# Covering the Ile69–Arg78 face of an iron–sulfur protein with a small helical binder

The binder covers a mixed surface: an edge of β-strand, the helix that follows it, and a nearby loop rich in alanine and proline. Greasy side chains sit beside arginines here, so both packing and charge matter. The target is the (2Fe-2S)-binding protein from Komagataeibacter, and the sequence shown may be one domain of it. The binder is a 73-residue helical minibinder. Structures and outcomes alike are computed by a prediction model, not measured, and real binding may differ.

Target sequence: MEDGMRRDMTATMEVNGRACPVAPLSPTLGAAPTLLDVLREQVGDMSVKPGCRVGRCGGCMVLLDGQAINACLLPAYRAAGRSVITAAGIEMLPEGAIVREELVQGNAFQCGYCAPGFVIAITALMRETGGHVGRAQIRAAMSGNLCRCTGYASIERAVLRIARRVAAIPAGG

Starting binder: PSPEQRLQRSAVATYQELEREFERTGASEEEMREAIRRAVKEKARSPDEVELIVYNAAYNLGMNFIELLAEAQ

In the starting model, binder helix 1 lies along target residues Ala68 to Leu73, with Glu4 paired to target Arg78. Helix 3 brings Asp48 and Glu51 to the same arginine, and Glu51 also meets target Tyr77. Binder Tyr55 reaches the target loop at Ala32 to Thr34, while Phe65 and Ile66, at the start of helix 4, cover target Leu25 and Gly30. Each design below is compared with the incumbent, the best design so far.

## Y59R

The model suggests that Y59R leaves affinity for the target higher than before, and the design becomes the incumbent. Tyr59, on binder helix 3, packs on target Thr34 and hydrogen-bonds to target Arg53. Arg59 keeps the Thr34 contact but loses that bond and sits near Arg53, a like charge. Binder Phe65 also loses its packing on target Ala32. These contacts do not explain the predicted gain.

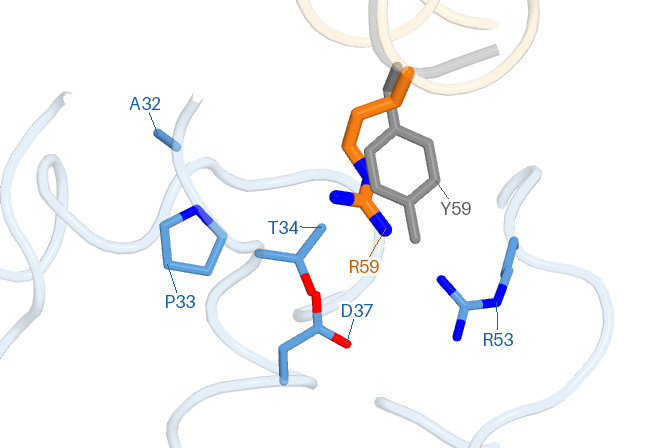
Y59R near target Ala32, Pro33, Thr34, Asp37 and Arg53, with the old side chain gray, the new one orange and the target blue. The close-ups each come from a single predicted structure, whose polar contacts are dashed; the description keeps to bonds found in a majority of the models.

## V12D and F65P

The modeled complex suggests that V12D and F65P together, versus the incumbent, loosen binding to the target by a large margin; the incumbent stays. Val12, on binder helix 1, packs on target Val54 and Leu73. Phe65 packs on target Leu25 and Tyr77 and shares a backbone hydrogen bond with Gly30. The model cannot place the new design reliably, so neither new residue has contacts to read. Putting a charge against greasy residues and removing an aromatic ring could both hurt, but the pair is not separated.

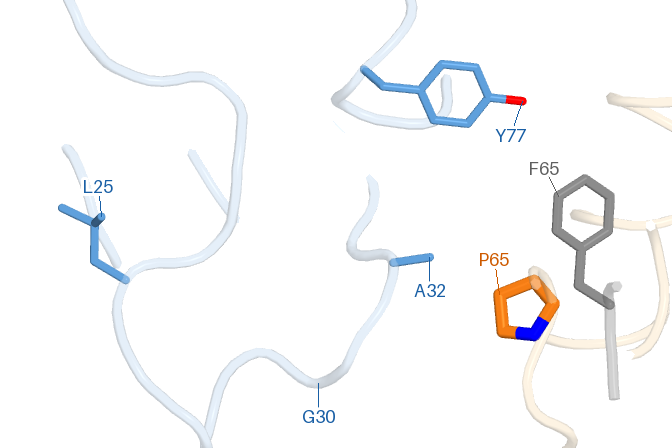
F65P near target Leu25, Gly30, Ala32 and Tyr77.

## Y55V and I66F

Taken together, Y55V and I66F appear to disfavor binding strongly in the prediction, and the incumbent is kept. Tyr55, on binder helix 3, hydrogen-bonds to the backbone of target Ala32, Pro33 and Thr34 and packs on Ala32, Thr34 and Pro75. Ile66 packs on target Leu25, Pro27 and Gly30. The new pose is again too uncertain to interpret. Valine cannot make tyrosine's side-chain hydrogen bonds, a plausible part of the loss, though the share due to I66F is unknown.

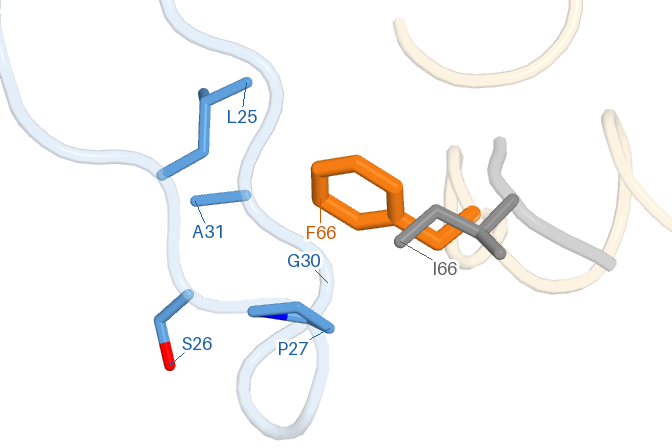
I66F near target Leu25, Ser26, Pro27, Gly30 and Ala31.

## E4W and Q8M

It is the E4W and Q8M design whose binding is assessed here, and that binding is predicted to be on par with the incumbent's, which stays. Both positions are on binder helix 1. Glu4 packs on target Ile69 and forms a salt bridge with Arg78; Trp4 gives up the charge pair, packs on Leu64, Gln67, Ile69 and Leu74, and gains a hydrogen bond from its own backbone to Gln67. Gln8 bonds to the backbone of target Asn70, whereas Met8 loses that bond and adds packing on Ile69 and Leu74. Extra greasy contact may offset the lost polar ones.

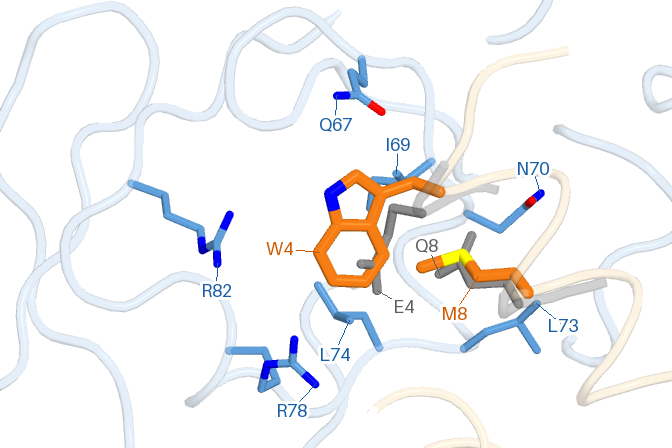
E4W and Q8M near target Gln67, Ile69, Asn70, Leu73, Leu74, Arg78 and Arg82.

## Q5M

Relative to the incumbent, Q5M is not predicted to alter the association with the target, and it is not carried forward. Gln5, on binder helix 1, packs on target Ala68. Met5 keeps that contact and adds Ile69 and Asn70. The added packing brings no predicted gain, and the contacts do not show why.

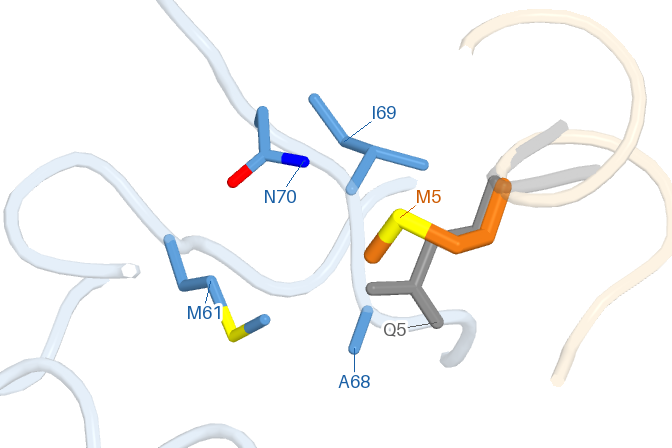
Q5M near target Met61, Ala68, Ile69 and Asn70.

## E51D

The model suggests that E51D leaves affinity for the target far lower than before, so the incumbent stays. Glu51, on binder helix 3, hydrogen-bonds to and packs on target Tyr77 while forming a salt bridge with Arg78. Asp51 keeps the salt bridge but loses both contacts with Tyr77. Binder Tyr55 also loses its bond to the backbone of target Pro33. Aspartate has the same charge on a shorter side chain, so reach probably matters here as well as charge.

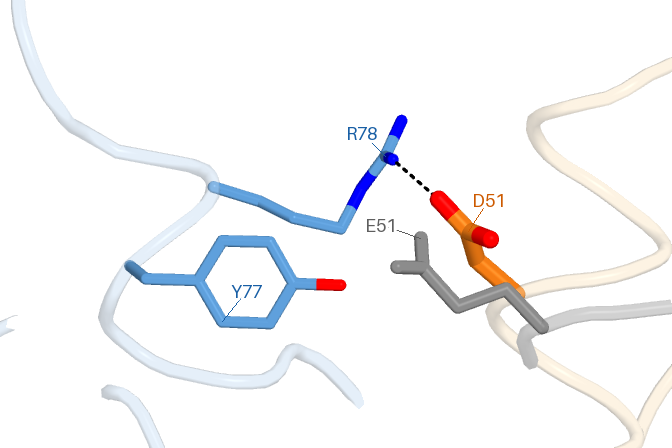
E51D near target Tyr77 and Arg78.

## Q8I and N56Q

The modeled complex suggests that Q8I and N56Q together, versus the incumbent, tighten binding to the target; this design becomes the new incumbent. On binder helix 1, Gln8 bonds to the backbone of target Asn70 and packs on Asn70 and Leu73. Ile8 drops the bond and packs on Ile69, Leu73 and Leu74. On helix 3, Gln56 keeps Asn56's hydrogen bond to the backbone of target Leu73 but not its packing there. A greasy side chain plausibly suits the isoleucine and leucines facing position 8, but this design does not say which substitution helps.

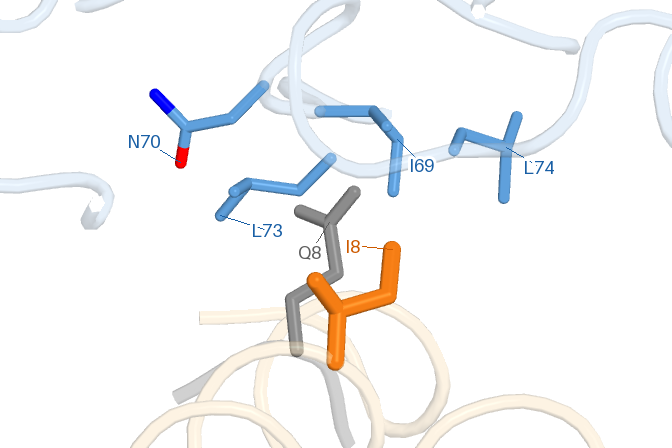
Q8I near target Ile69, Asn70, Leu73 and Leu74.

## Q16E

Taken on its own, Q16E appears to disfavor binding in the prediction, and the incumbent is kept. Gln16, toward the far end of binder helix 1, has only a marginal contact with target Val54. Glu16 forms a salt bridge with target Arg56. Elsewhere, however, binder Ile8 loses its packing on Ile69, and Phe65 loses its packing on Tyr77. The new charge pair may not repay that lost packing.

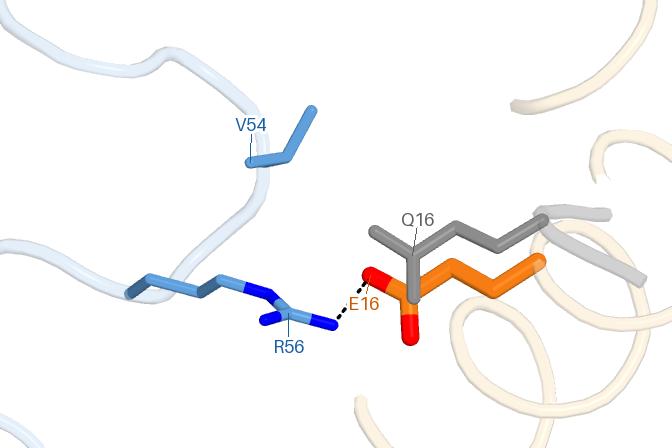
Q16E near target Val54 and Arg56.

## I8T

It is the I8T variant whose binding to the target is assessed here, and that binding is predicted to be weaker than the incumbent's, which stays. Ile8 packs on target Ile69, Leu73 and Leu74; Thr8 keeps only Leu73. Binder Gln5 also loses its hydrogen bond to the backbone of target Asn70. Threonine is smaller and more polar, so it probably fills this greasy patch less well.

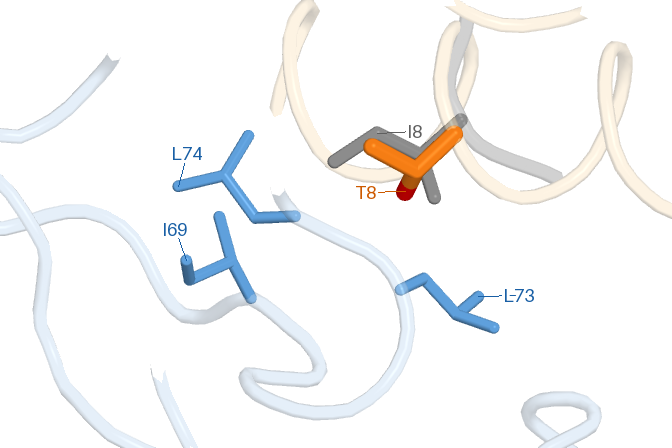
I8T near target Ile69, Leu73 and Leu74.

## S2D

Relative to the incumbent, S2D is predicted to weaken the association with the target, and it is set aside. Ser2, in the loop before binder helix 1, packs on target Gln67. Asp2 holds no lasting contact with the target, and binder Glu4 loses its packing on Ile69. The added negative charge finds no partner that might make up for this.

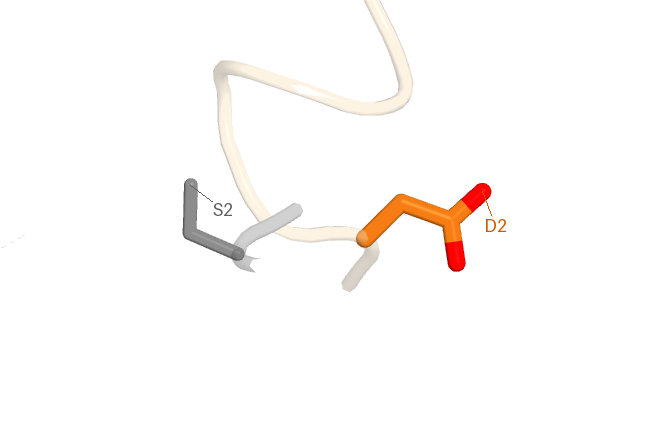
S2D, with the old binder laid onto the new pose; no target residue is close enough to be drawn.

## E51A and N60T

The model suggests that E51A and N60T together leave affinity for the target far lower than before; the incumbent stays. Glu51 hydrogen-bonds to and packs on target Tyr77 and pairs with Arg78. Ala51 loses the bond and the salt bridge, leaving only a faint touch on Tyr77. Position 60, also on binder helix 3, has no lasting target contact as either asparagine or threonine. Alanine's small, uncharged side chain is the likelier cause, in line with E51D, though this design does not isolate it.

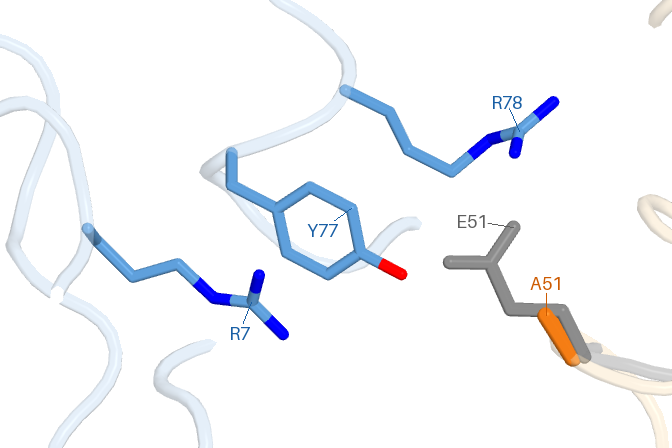
E51A near target Arg7, Tyr77 and Arg78.

## R59W and F65N

The modeled complex suggests that R59W and F65N together, versus the incumbent, loosen binding to the target by a large margin, so neither is kept. Arg59 packs on target Thr34, while Phe65 packs on Tyr77 and shares a backbone hydrogen bond with Gly30. No trustworthy placement emerges for the new design, leaving its contacts unknown. Asparagine lacks the ring that phenylalanine sets against Tyr77, which may contribute, but the effect of Trp59 cannot be separated.

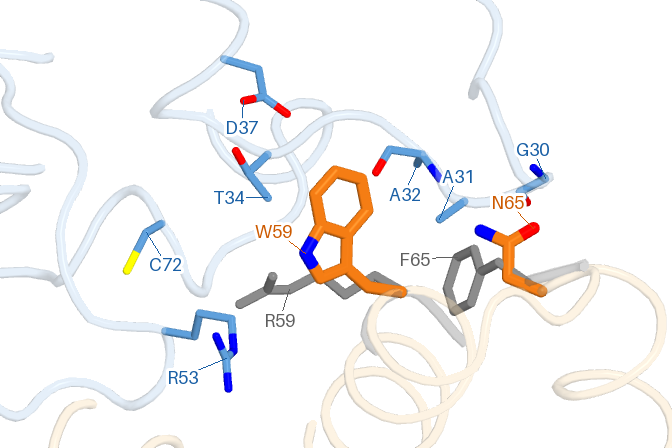
R59W and F65N laid onto the earlier design's pose, near target Gly30, Ala31, Ala32, Thr34, Asp37, Arg53 and Cys72.

## L52K

Taken on its own, L52K appears to disfavor binding in the prediction, and the incumbent remains. Leu52, on binder helix 3, packs on target Pro75; Lys52 makes no lasting contact. Binder Asp48 also loses its salt bridge with target Arg78, and Tyr55 its bond to the backbone of Pro33. A charged lysine is probably a poor replacement for leucine against proline.

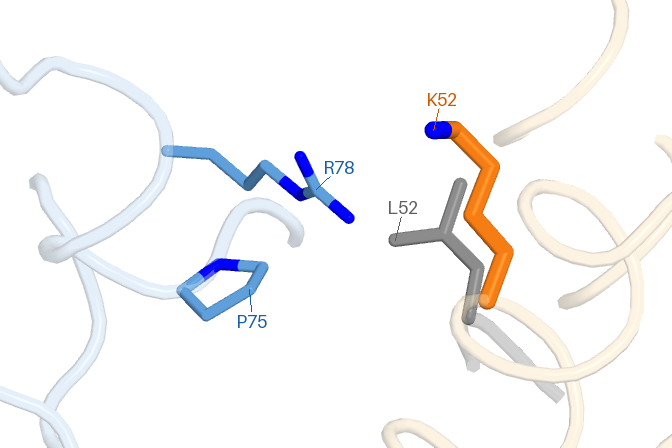
L52K near target Pro75 and Arg78.

## V12Q

It is the V12Q variant whose binding to the target is assessed here, and that binding is predicted to be stronger than the incumbent's. It becomes the new incumbent. Val12, on binder helix 1, packs on target Leu73. Gln12 keeps that contact and also packs on Val54. Its longer side chain may help by covering more of the surface.

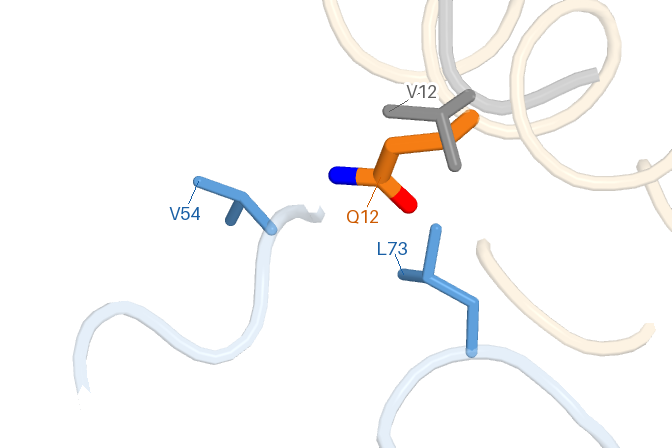
V12Q near target Val54 and Leu73.

## R59Y

Relative to the incumbent, R59Y is not predicted to alter the association with the target, and Arg59 is kept. Both residues pack on target Thr34, and Tyr59 adds a hydrogen bond to Asp37. This restores the starting residue in a changed binder, yet the earlier predicted benefit of arginine does not reappear as a loss. The contacts do not explain the difference.

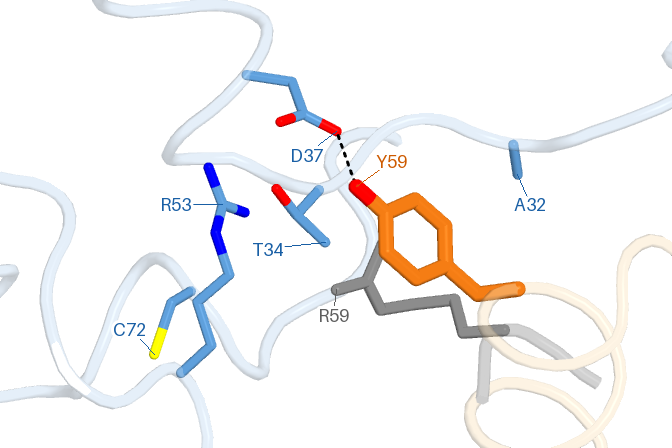
R59Y near target Ala32, Thr34, Asp37, Arg53 and Cys72.

## Q16E, with Gln12 in place

The model suggests that Q16E now leaves affinity for the target where it was; the incumbent stays. Gln16 only grazes target Val54 and Arg56, and Glu16 again forms a salt bridge with Arg56. Binder Phe65 loses its packing on Leu25, but this time Ile8 keeps its contacts. That may be why the substitution is no longer predicted to cost anything.

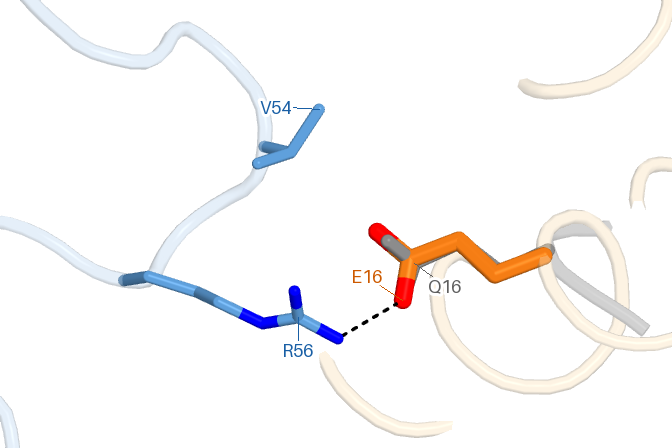
Q16E near target Val54 and Arg56, in the binder carrying Gln12.

## R9T

The modeled complex suggests that R9T, versus the incumbent, does not change binding to the target, and it is not adopted. Arg9, on binder helix 1, hydrogen-bonds to target Asn70. Thr9 loses that bond and only skims Asn70 and Leu73. Binder Ile66 gains packing on Pro27. The arginine's polar contact may therefore be worth little here.

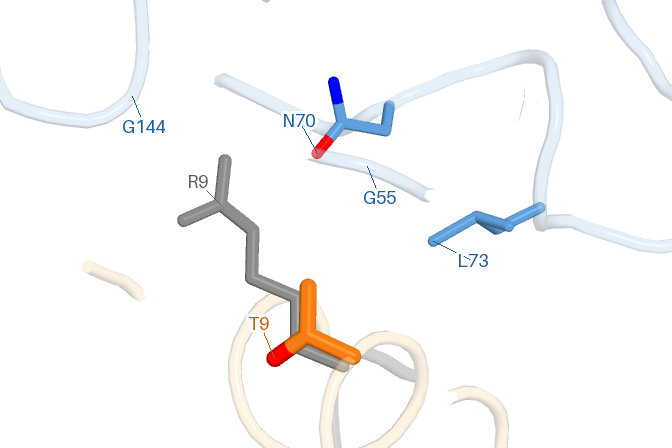
R9T near target Gly55, Asn70, Leu73 and Gly144.

## R20K and R59Y

Taken together, R20K and R59Y appear to be binding-neutral in the prediction, and the incumbent stays. Position 20, on binder helix 1, has no lasting target contact as arginine or lysine, and the positive charge is unchanged. Tyr59 again packs on target Thr34 and bonds to Asp37. Binder Phe65 loses its backbone bond with Gly30, and Ile66 trades Leu25 for Pro27, without a predicted net cost.

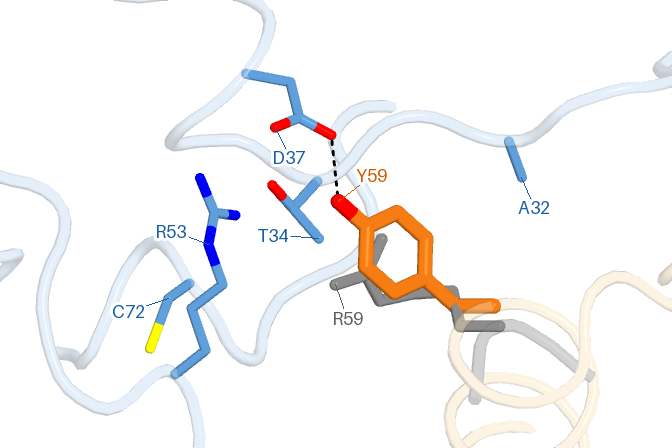
R59Y near target Ala32, Thr34, Asp37, Arg53 and Cys72, in the design that also carries R20K.

## The best design

The best design overall is the one completed by V12Q. It carries Y59R, Q8I, N56Q and V12Q, and is predicted to bind far better than the starting binder.

Final binder: PSPEQRLIRSAQATYQELEREFERTGASEEEMREAIRRAVKEKARSPDEVELIVYQAARNLGMNFIELLAEAQ

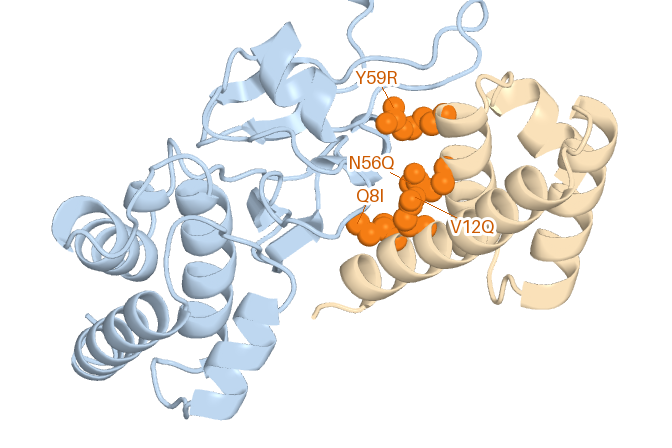
The whole final complex, with the target pale blue, the binder pale orange and the side chains that differ from the start as orange spheres.

## What this target wants from a binder

The predictions favor a glutamate at binder position 51, long enough to meet target Tyr77 and charged to pair with Arg78. Shortening it is costly, and so is alanine, though that was tested alongside N60T. Position 8 favors a greasy side chain against Ile69, Leu73 and Leu74: threonine is worse than isoleucine there. Leucine at 52 suits Pro75 better than lysine does, and glutamine at 12 is preferred to valine beside Val54 and Leu73.

Tyr55 and Phe65 look important for the target's loop and for Tyr77, but every change to them came with another, so their individual weight remains uncertain. Small Ser2 is favored over aspartate. Positions 5, 9 and 59 look more forgiving in the designs tried, with arginine and tyrosine at 59 nearly interchangeable in the later binder.

What to avoid, then, is trimming Glu51, giving up the greasy side chains at positions 8 and 52 for polar or charged ones, and counting on a new salt bridge at the edge: the one from Glu16 to Arg56 never brings a predicted gain.